Designing a nanobody against an octopus dioxygenase-like protein

Our target is a 2-aminoethanethiol dioxygenase-like protein from Octopus vulgaris, possibly a single domain of it. The site spans a set of strands, a histidine-rich loop and a helical stretch.

Here is the target: MSLLQLIGKAAYKCILSSNKKSDFQELKNLFSRVQKSDLNFTACSDYDLDKYRQIFLQIFEDTKIMAFIVILAENARIPLHDHHQMNGFVKIIEGCAKVETFTPVKEGRSPSEIICRRELEGEITSETKSCLTLSPNFGNIHQLSAINGPCAFFDILFPPYESDCLADIWKDIRERIKYRGKIFWGKANIGNFGFEWIDG

Here is the starting nanobody, our binder: DVQLQASGGGSVQAGGSLRLSCVASQNILPFSLVGWYRQVPGSQRERVALIRFLRTKYAGSVEGRFTISRDNAKNSIYLQMNNLKPEDSAVYYCRAGGYLGYWGQGTQVTVSS

Structure prediction before any mutation:
Amino acid sequence: MSLLQLIGKAAYKCILSSNKKSDFQELKNLFSRVQKSDLNFTACSDYDLDKYRQIFLQIFEDTKIMAFIVILAENARIPLHDHHQMNGFVKIIEGCAKVETFTPVKEGRSPSEIICRRELEGEITSETKSCLTLSPNFGNIHQLSAINGPCAFFDILFPPYESDCLADIWKDIRERIKYRGKIFWGKANIGNFGFEWIDG
Amino acid sequence: DVQLQASGGGSVQAGGSLRLSCVASQNILPFSLVGWYRQVPGSQRERVALIRFLRTKYAGSVEGRFTISRDNAKNSIYLQMNNLKPEDSAVYYCRAGGYLGYWGQGTQVTVSS
């Protein structure tokens, strides 16, 4: 069974066990071992990063799980965003990323602001042995940028339990979800913007 | 700094169809919670449809008539609105995110009897 097959199986195990801590840790250990060769990924230089600053390569998607590779040109950024009610795992497979992750803790001075605890601010490389994780209650808001050259990372997202995750989200989203977050400190790279989606 | 641009609104007679589009300036739509909302003047903004990955959810009043979809290659989401009714008249907004909401500017849909 390939490492990717083991990862997929472990992700479903987390869903079926409603995110049991030992299952989450098992997946983290497996995901941390991913390398370029496991993904048939050769190099960032195989892609036209002068024309397309961000490239997304879809590997797998069903009703629960999405897995993909992101390739960022040097200084390109995935802007601040969240994965509301999801688990996520990110492994840098080439290059270096500057990463910030945050956990929301309370509303700010207005409905458009949110106060967060910063969980991580640092640089992560393809030489880093562990992967980044996020969950509904930890590190769910983040941004990444490629530094010191282009960067590629492998990402998997899935809900923490089997039931209809959208139905629960539908009930939680109310009139007070109209906010834009105030914790964004950097300016977006407004350079070339493009994408390519390839069935994996 | 993610910008969403909604378009495709207009005027139609009851029973007609419209297709709304929302294009993002950044590649976050495939892995984000994304949806369409609508608002009539003097009322609160209401949820119409949500999509994440291959899962969708609709307001009961539009289920079976509206279809949300995503085109990752175009960094876009759509709302196909069929069998439109006068009560569907509103400004329609797209939104991306959960805790951090990025909103489109809205597009007017007017359905006459």
């Amino acid at each position: 069974m390939s490492l990717l097959q083991l990862i997929g199986k472990a992700a479903y195990k987390c869903i079926l066990s409603s995110n049991k801590k030992s299952d989450f840790q098992e997946l983290k250990n497996l995901f941390s071992r991913v390398q370029k060769s496991d993904l048939n990924f050769t190099a960032c230089s195989d892609y036209d990063l002068d024309k397309y600053r961000q490239i997304f390569l879809q590997i797998f998607e069903d009703t629960k799980i999405m897995a993909f590779i992101v390739i960022l040109a040097e200084n390109a950024r995935i802007p601040l965003h969240d994965h509301h009610q999801m688990n996520g795992f990110v492994k840098i497979i080439e290059g270096c990323a500057k990463v910030e992750t945050f956990t929301p803790v309370k509303e700010g001075r207005s409905p458009s602001e949110i106060i967060c605890r910063r969980e991580l601010e640092g640089e992560i490389t393809s030489e880093t042995k562990s992967c980044l994780t996020l969950s509904p209650n930890f590190g769910n808001i983040h941004q990444l940028s490629a530094i010191n050259g282009p960067c590629a990372f492998f990402d998997i997202l899935f809900p923490p339990y089997e039931s209809d995750c959208l139905a629960d989200i539908w009930k939680d989203i109310r009139e007070r979800i109209k906010y834009r977050g105030k914790i964004f400190w950097g300016k977006a790279n407004i350079g070339n913007f493009g994408f390519e989606w390839i069935d994996g | 700094d993610v910008q969403l641009q909604a378009s495709g609104g207009g005027s139609v007679q009851a029973g007609g169809s419209l297709r709304l589009s929302c294009v993002a300036s950044q590649n976050i739509l495939p892995f984000s919670l994304v949806g369409w909302y609508r608002q009539v003047p003097g009322s609160q903004r209401e949820r119409v449809a949500l999509i994440r990955f291959l899962r969708t959810k609709y307001a009961g009043s539009v289920e079976g008539r509206f279809t949300i979809s995503r085109d990752n290659a175009k960094n876009s989401i759509y709302l196909q609105m069929n069998n439109l009714k006068p009560e569907d008249s509103a400004v329609y907004y797209c939104r991306a995110g959960g805790y951090l909401g990025y909103w489109g500017q809205g597009t007017q849909v007017t359905v006459s009897s």

Numbering runs sequentially along each chain and follows no antibody scheme. The binder's first recognition loop, CDR1, lies against target F56, F68 and P79. CDR2 reaches from target E61 to W170, and CDR3 follows the target loop around D82.

Every structure and binding change here is a computational prediction, not an observation. Mutations are always in the binder, and each design is compared with the baseline, the best design so far.

Is L50->R with L100->P likely to strengthen binding? No, it is predicted to weaken it greatly. Binder L50 in CDR2 rests on target L166 and W170, while binder L100 in CDR3 hydrogen-bonds through its backbone to target D82. The variant cannot be placed reliably, but arginine plausibly suits that greasy patch poorly, and proline has no backbone NH to donate.

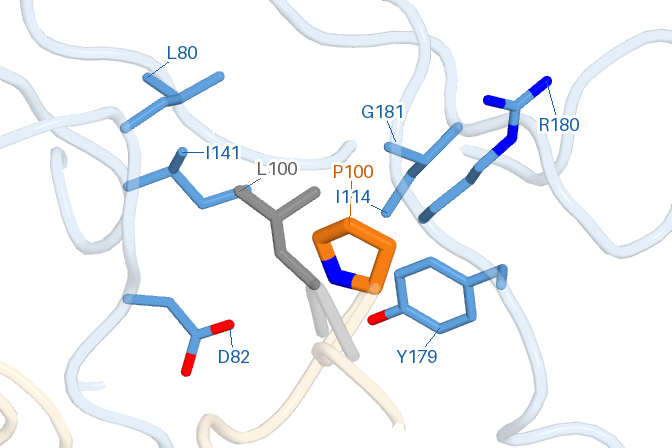
L100->P is overlaid on the baseline pose near target L80, D82 and I141, with the old side chain gray, the new one orange and target residues blue. Only one of the repeated predictions is pictured each time, with dashes for its possible hydrogen bonds; the text goes by what most predictions agree on, which may be fewer bonds.

Do Q26->F, Y99->N and L100->T give better affinity than the baseline has? No, predicted affinity is far poorer, and the binding geometry is uncertain. Phenylalanine cannot make the side-chain hydrogen bond from binder Q26, in CDR1, to target Q54. Both CDR3 mutations shrink side chains that touch target I141. We cannot tell which matters most.

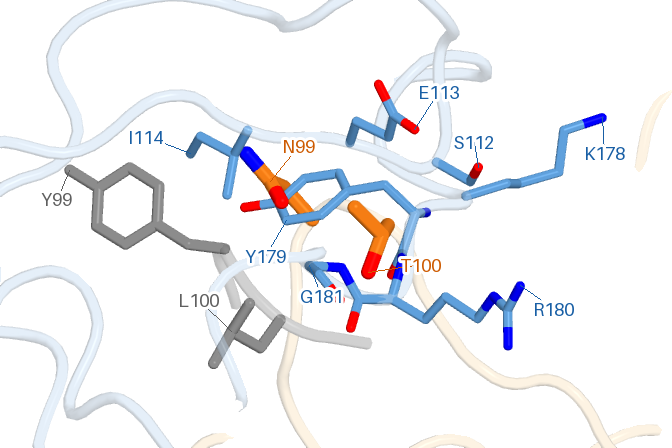
Y99->N and L100->T are overlaid on the baseline pose near target I114, Y179 and R180.

Could you say whether F31->H is a favourable change? It is computed to be strongly unfavourable. Binder F31, in CDR1, sits among target F56, F68, H81 and H83. No dependable complex emerges with histidine, which suggests that this aromatic pocket needs a nonpolar occupant and that a ring alone is insufficient.

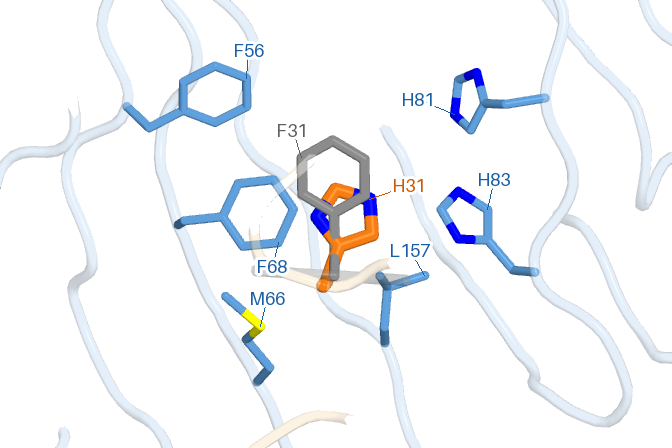
F31->H is shown with target F56, F68, H81 and H83.

Might a design with F31->L, Y58->E and Y99->H be expected to bind more poorly? Yes, much poorer binding is expected. The binder shifts, and its L31 keeps target F56 and F68 but loses H81 and H83. Binder H99 still bonds to target D82 but leaves P104, I114 and I141. Binder Y58 in CDR2 only grazes target W170, and glutamate finds no lasting partner there. The losses at the other two positions look more important, though none is isolated.

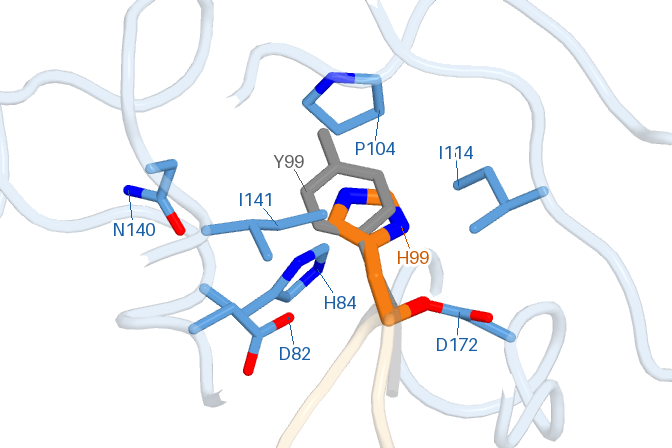
Y99->H is shown with target D82, H84, P104, I114 and I141.

Do F53->G, R95->K and Y99->H leave binding intact? No, they severely impair modelled binding, leaving no trustworthy pose. Binder F53 in CDR2 nestles against target I65, M66, M86 and L157, among others, whereas binder R95 in CDR3 has no stable target contact. Removing the ring is a plausible cause, but all three mutations remain suspects.

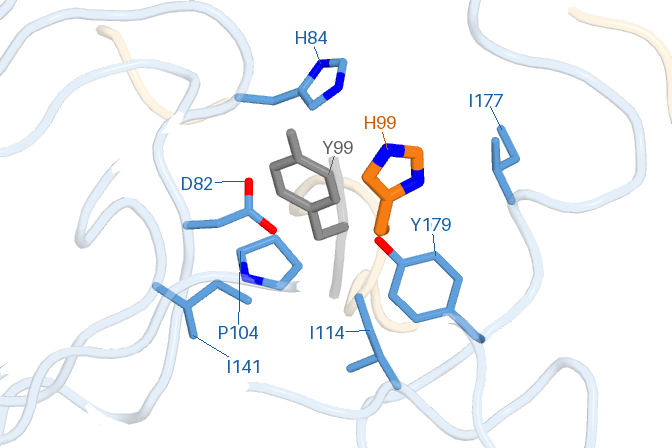
Y99->H is overlaid on the baseline pose near target D82, H84 and I141.

True or false: L33->H, L54->Y and L100->F together strengthen binding? False; predicted binding gets far weaker. In the baseline these leucines, one from each CDR, touch target I169, the E61 and D62 pair, and the surface around L80, respectively. Rigid rings may fit those spaces badly, although we have no reliable structure to check.

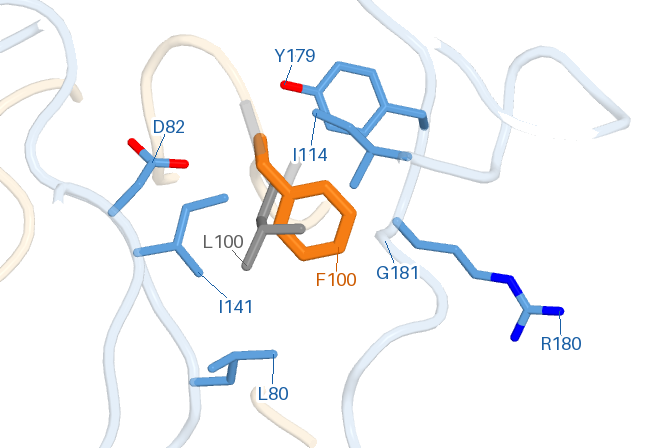
L100->F is overlaid on the baseline pose near target L80, D82 and I141.

Are L33->G, L54->P and Y102->F likely to strengthen binding? No, a large loss is predicted, with no settled placement. Glycine removes the side chain touching target I169, and proline constrains the CDR2 backbone. Phenylalanine lacks the hydroxyl through which binder Y102, in CDR3, bonds to the backbone of target L80. Any of these could contribute.

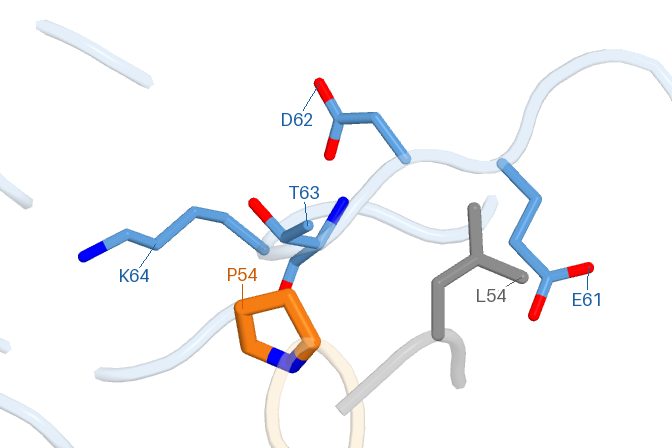
L54->P is overlaid on the baseline pose near target E61, D62, T63 and K64.

Do R52->Q, R55->S and L100->T give this binder better affinity? Yes, computed affinity is better. Binder T100 keeps the backbone hydrogen bond to target D82, and its hydroxyl adds bonds to that residue's side chain and backbone. In CDR2, Q52 stays against target M86 but loses arginine's bond to target H84. Binder S55 gives up a salt bridge to target D164 while touching T63 and L166, and binder L54 gains a backbone bond to target D62.

The new hydrogen bonds may outweigh the losses, though no mutation earns the credit alone. Notice that L100->T fared badly earlier in different company. All three mutations enter the baseline.

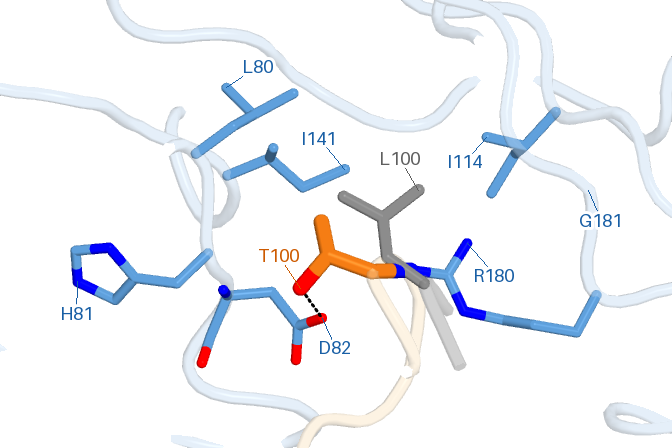
L100->T is shown with target L80, H81, D82 and I141.

Would you call G98->S with Y99->H a favourable change? Yes, it is predicted to be favourable, and both CDR3 mutations are carried forward. Binder S98 keeps the backbone bond to target D82 and adds a side-chain hydrogen bond to target H84, which glycine cannot offer. Binder H99 this time retains target P104, I114 and I141. As the pose shifts, binder L33 and Q52 also engage target H84, while binder T100 loses the bond from its own backbone to target D82. A fuller grip on target H84 may explain the pair's gain.

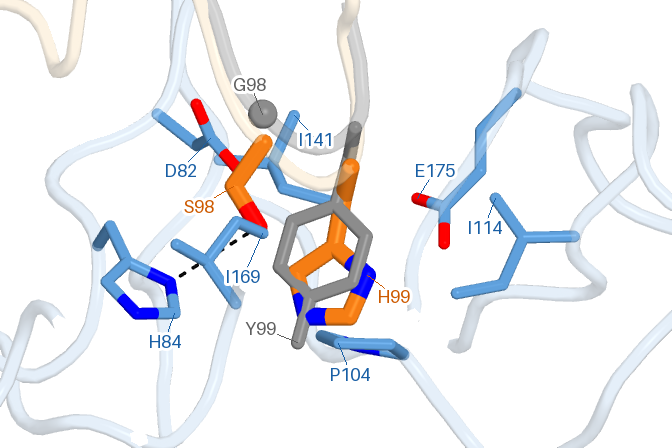
G98->S and Y99->H are shown with target D82, H84, P104, I114 and I141.

Might R95->K with T100->R be expected to bind more poorly? Yes, far poorer binding is expected, and the complex is poorly defined. Binder R95 only brushes target E175, but binder T100 hydrogen-bonds to target D82. Arginine beside aspartate sounds attractive, yet such a long side chain may be unable to reproduce the close fit of a small hydroxyl.

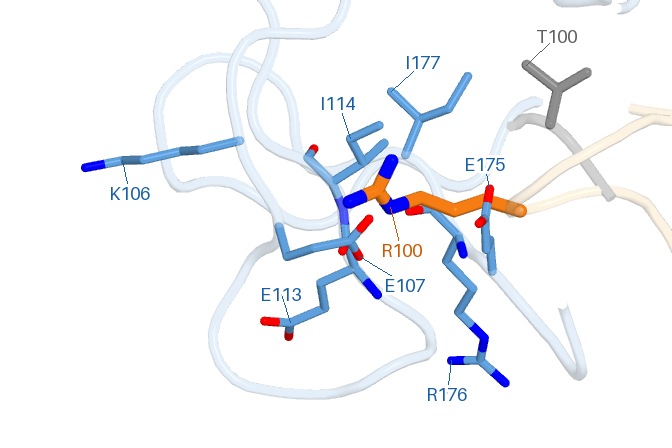
T100->R is overlaid on the baseline pose near target E107, E113, I114 and E175.

Does L54->V leave binding intact? No, it impairs predicted binding. Binder L54 touches target E61, D62 and T63 and bonds backbone to backbone with D62. Valine keeps only target T63, and the binder moves. A shorter side chain that branches near the backbone seems to support this part of CDR2 less well.

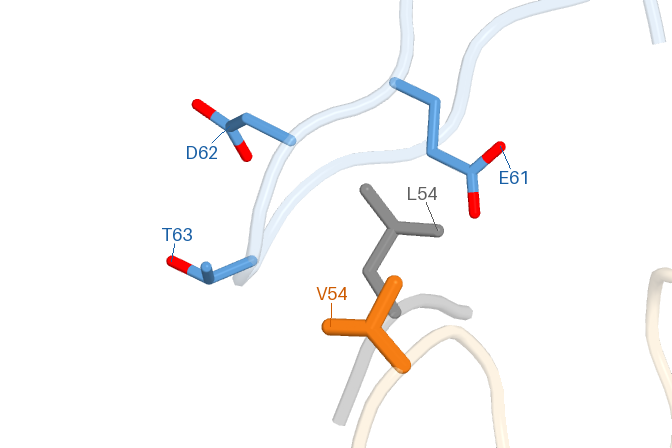
L54->V is shown with target E61, D62 and T63.

True or false: S98->N strengthens binding? False; modelled binding gets much weaker. Asparagine keeps the bonds to target D82 and H84. The pose shifts, with binder L33 leaving target H84 and both binder L33 and L50 reaching target I173. These contacts do not explain so large a loss.

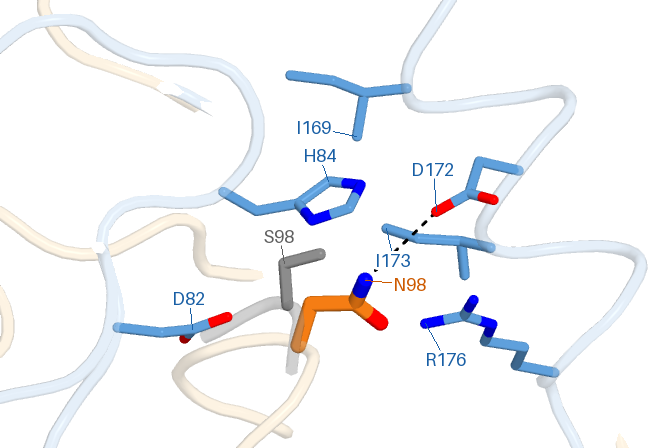
S98->N is shown with target D82, H84, I169 and I173.

Is F31->Y likely to strengthen binding? No, it is predicted to weaken it. Tyrosine still meets target F56, F68, H81 and H83, but the backbone bond to H83 disappears. Elsewhere, binder I28 gains target P79 and binder T100 loses target I141. As with histidine, we can infer that a polar group sits awkwardly in this pocket.

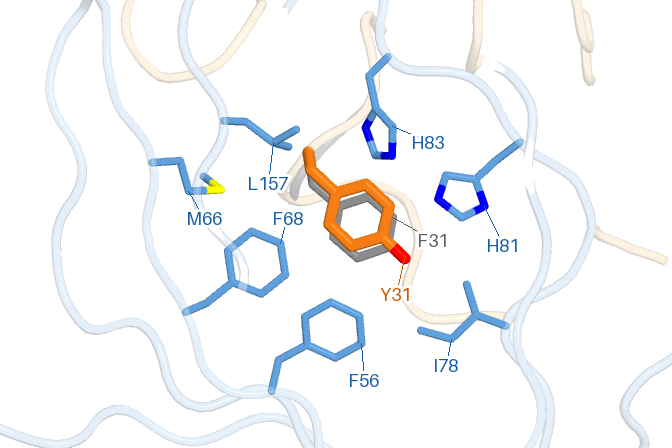
F31->Y is shown with target F56, F68, H81 and H83.

Do Q26->Y and F53->E give better affinity than the baseline has? No, computed affinity is far poorer. Binder Y26 keeps target P79 and reaches I183, but loses the bond to Q54. Binder E53 retains only target M66 and M86, and the pose changes. Placing a negative charge on a largely nonpolar patch beside target E61 is probably costly, though the two mutations are not separated.

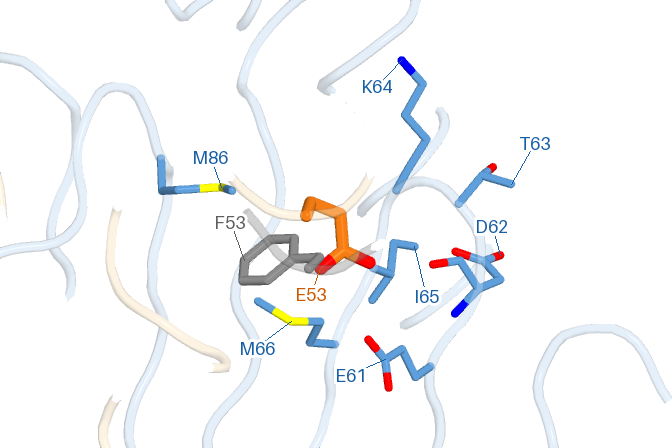
F53->E is shown with target E61, I65, M66 and M86.

Could you say whether L50->A with Y102->E is favourable? The prediction is strongly unfavourable, with no convincing arrangement of the partners. Alanine probably cannot cover target L166, I169 and W170 as leucine does. A charged glutamate also cannot replace tyrosine as a hydrogen-bond donor to the backbone of target L80.

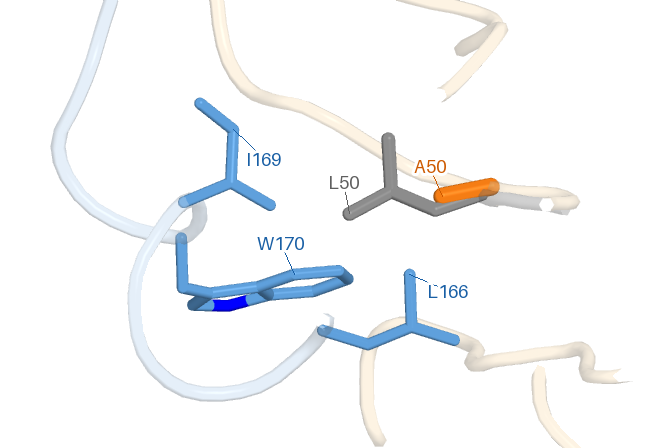
L50->A is overlaid on the baseline pose near target L166, I169 and W170.

Might the N27->L design be expected to bind more poorly? No; it is predicted to bind better. Binder N27, in CDR1, contacts only target Q54 in the baseline. Leucine preserves the backbone bond there and extends to target F56, V70 and I78, while binder I28, F31 and N72 gain contacts nearby. This mutation stands alone, so it earns the credit, most likely by covering nonpolar surface that asparagine leaves unused. It joins the baseline.

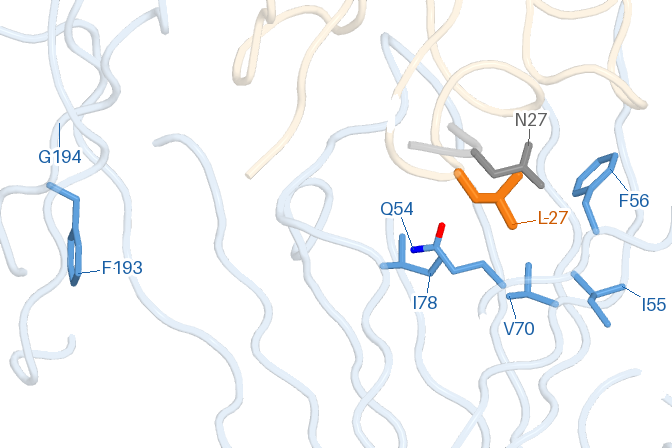
N27->L is shown with target Q54, F56, V70 and I78.

Do L27->M, F31->L and K57->E leave binding intact? No, they impair computed binding. Binder M27 keeps leucine's partners and adds target I55, but binder L31 no longer reaches target I78. In CDR2, E57 keeps target L166 and W170, loses A167 and brings a negative charge close to target D164. Repulsion and a less well filled pocket are both reasonable explanations, and the baseline stays.

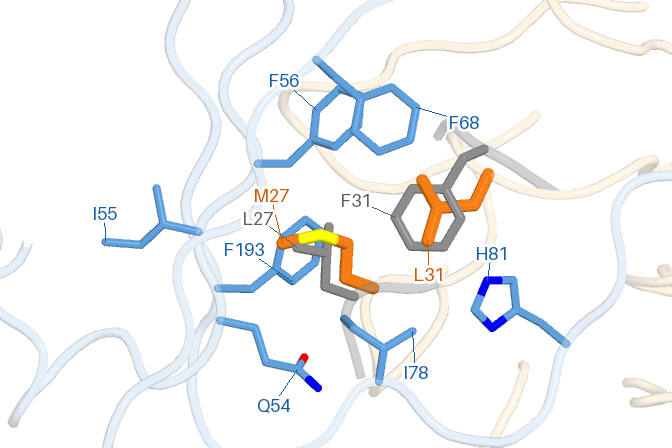
F31->L and L27->M are shown with target I55, F56, F68, I78 and H81.

The best design overall therefore carries N27->L, R52->Q, R55->S, G98->S, Y99->H and L100->T. It is predicted to bind far better than the start, with a confidently modelled interface.

Here is its sequence: DVQLQASGGGSVQAGGSLRLSCVASQLILPFSLVGWYRQVPGSQRERVALIQFLSTKYAGSVEGRFTISRDNAKNSIYLQMNNLKPEDSAVYYCRAGSHTGYWGQGTQVTVSS

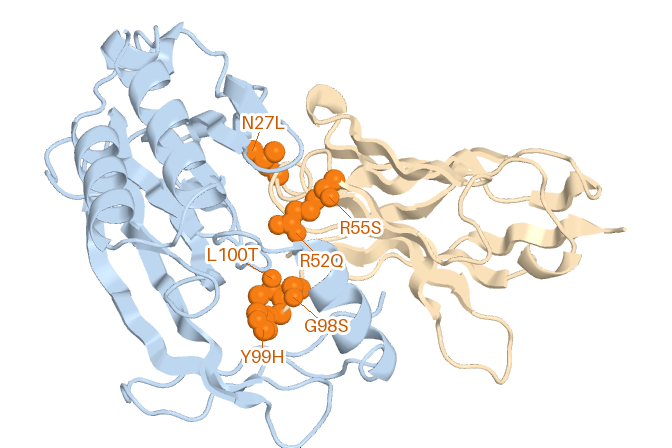
The whole final complex is shown with the target pale blue, the binder pale orange and the side chains that differ from the start as orange spheres.

So what does this target want from a binder? In CDR1, the predictions favour nonpolar side chains: leucine at binder position 27 against target F56, V70 and I78, and phenylalanine at binder position 31 in the aromatic pocket. In CDR2 they favour leucine over valine at 54. Combined mutations also argue, less directly, for keeping binder F53 against target M66 and M86, and binder L50 against target W170.

Along the target loop from L80 to H84, the predictions favour hydrogen bonds from small hydroxyl side chains at binder positions 98 and 100, and from binder Y102. Binder Q52, S55, S98, H99 and T100 all arrive in groups, so their individual shares of the gain remain unknown.

The predictions disfavour polar rings at binder position 31 and asparagine at 98. With less certainty, they also warn against stripping or charging the side chains at binder positions 50 and 53, putting proline or a bulky residue at 100, and placing an acid at 57 beside target D164.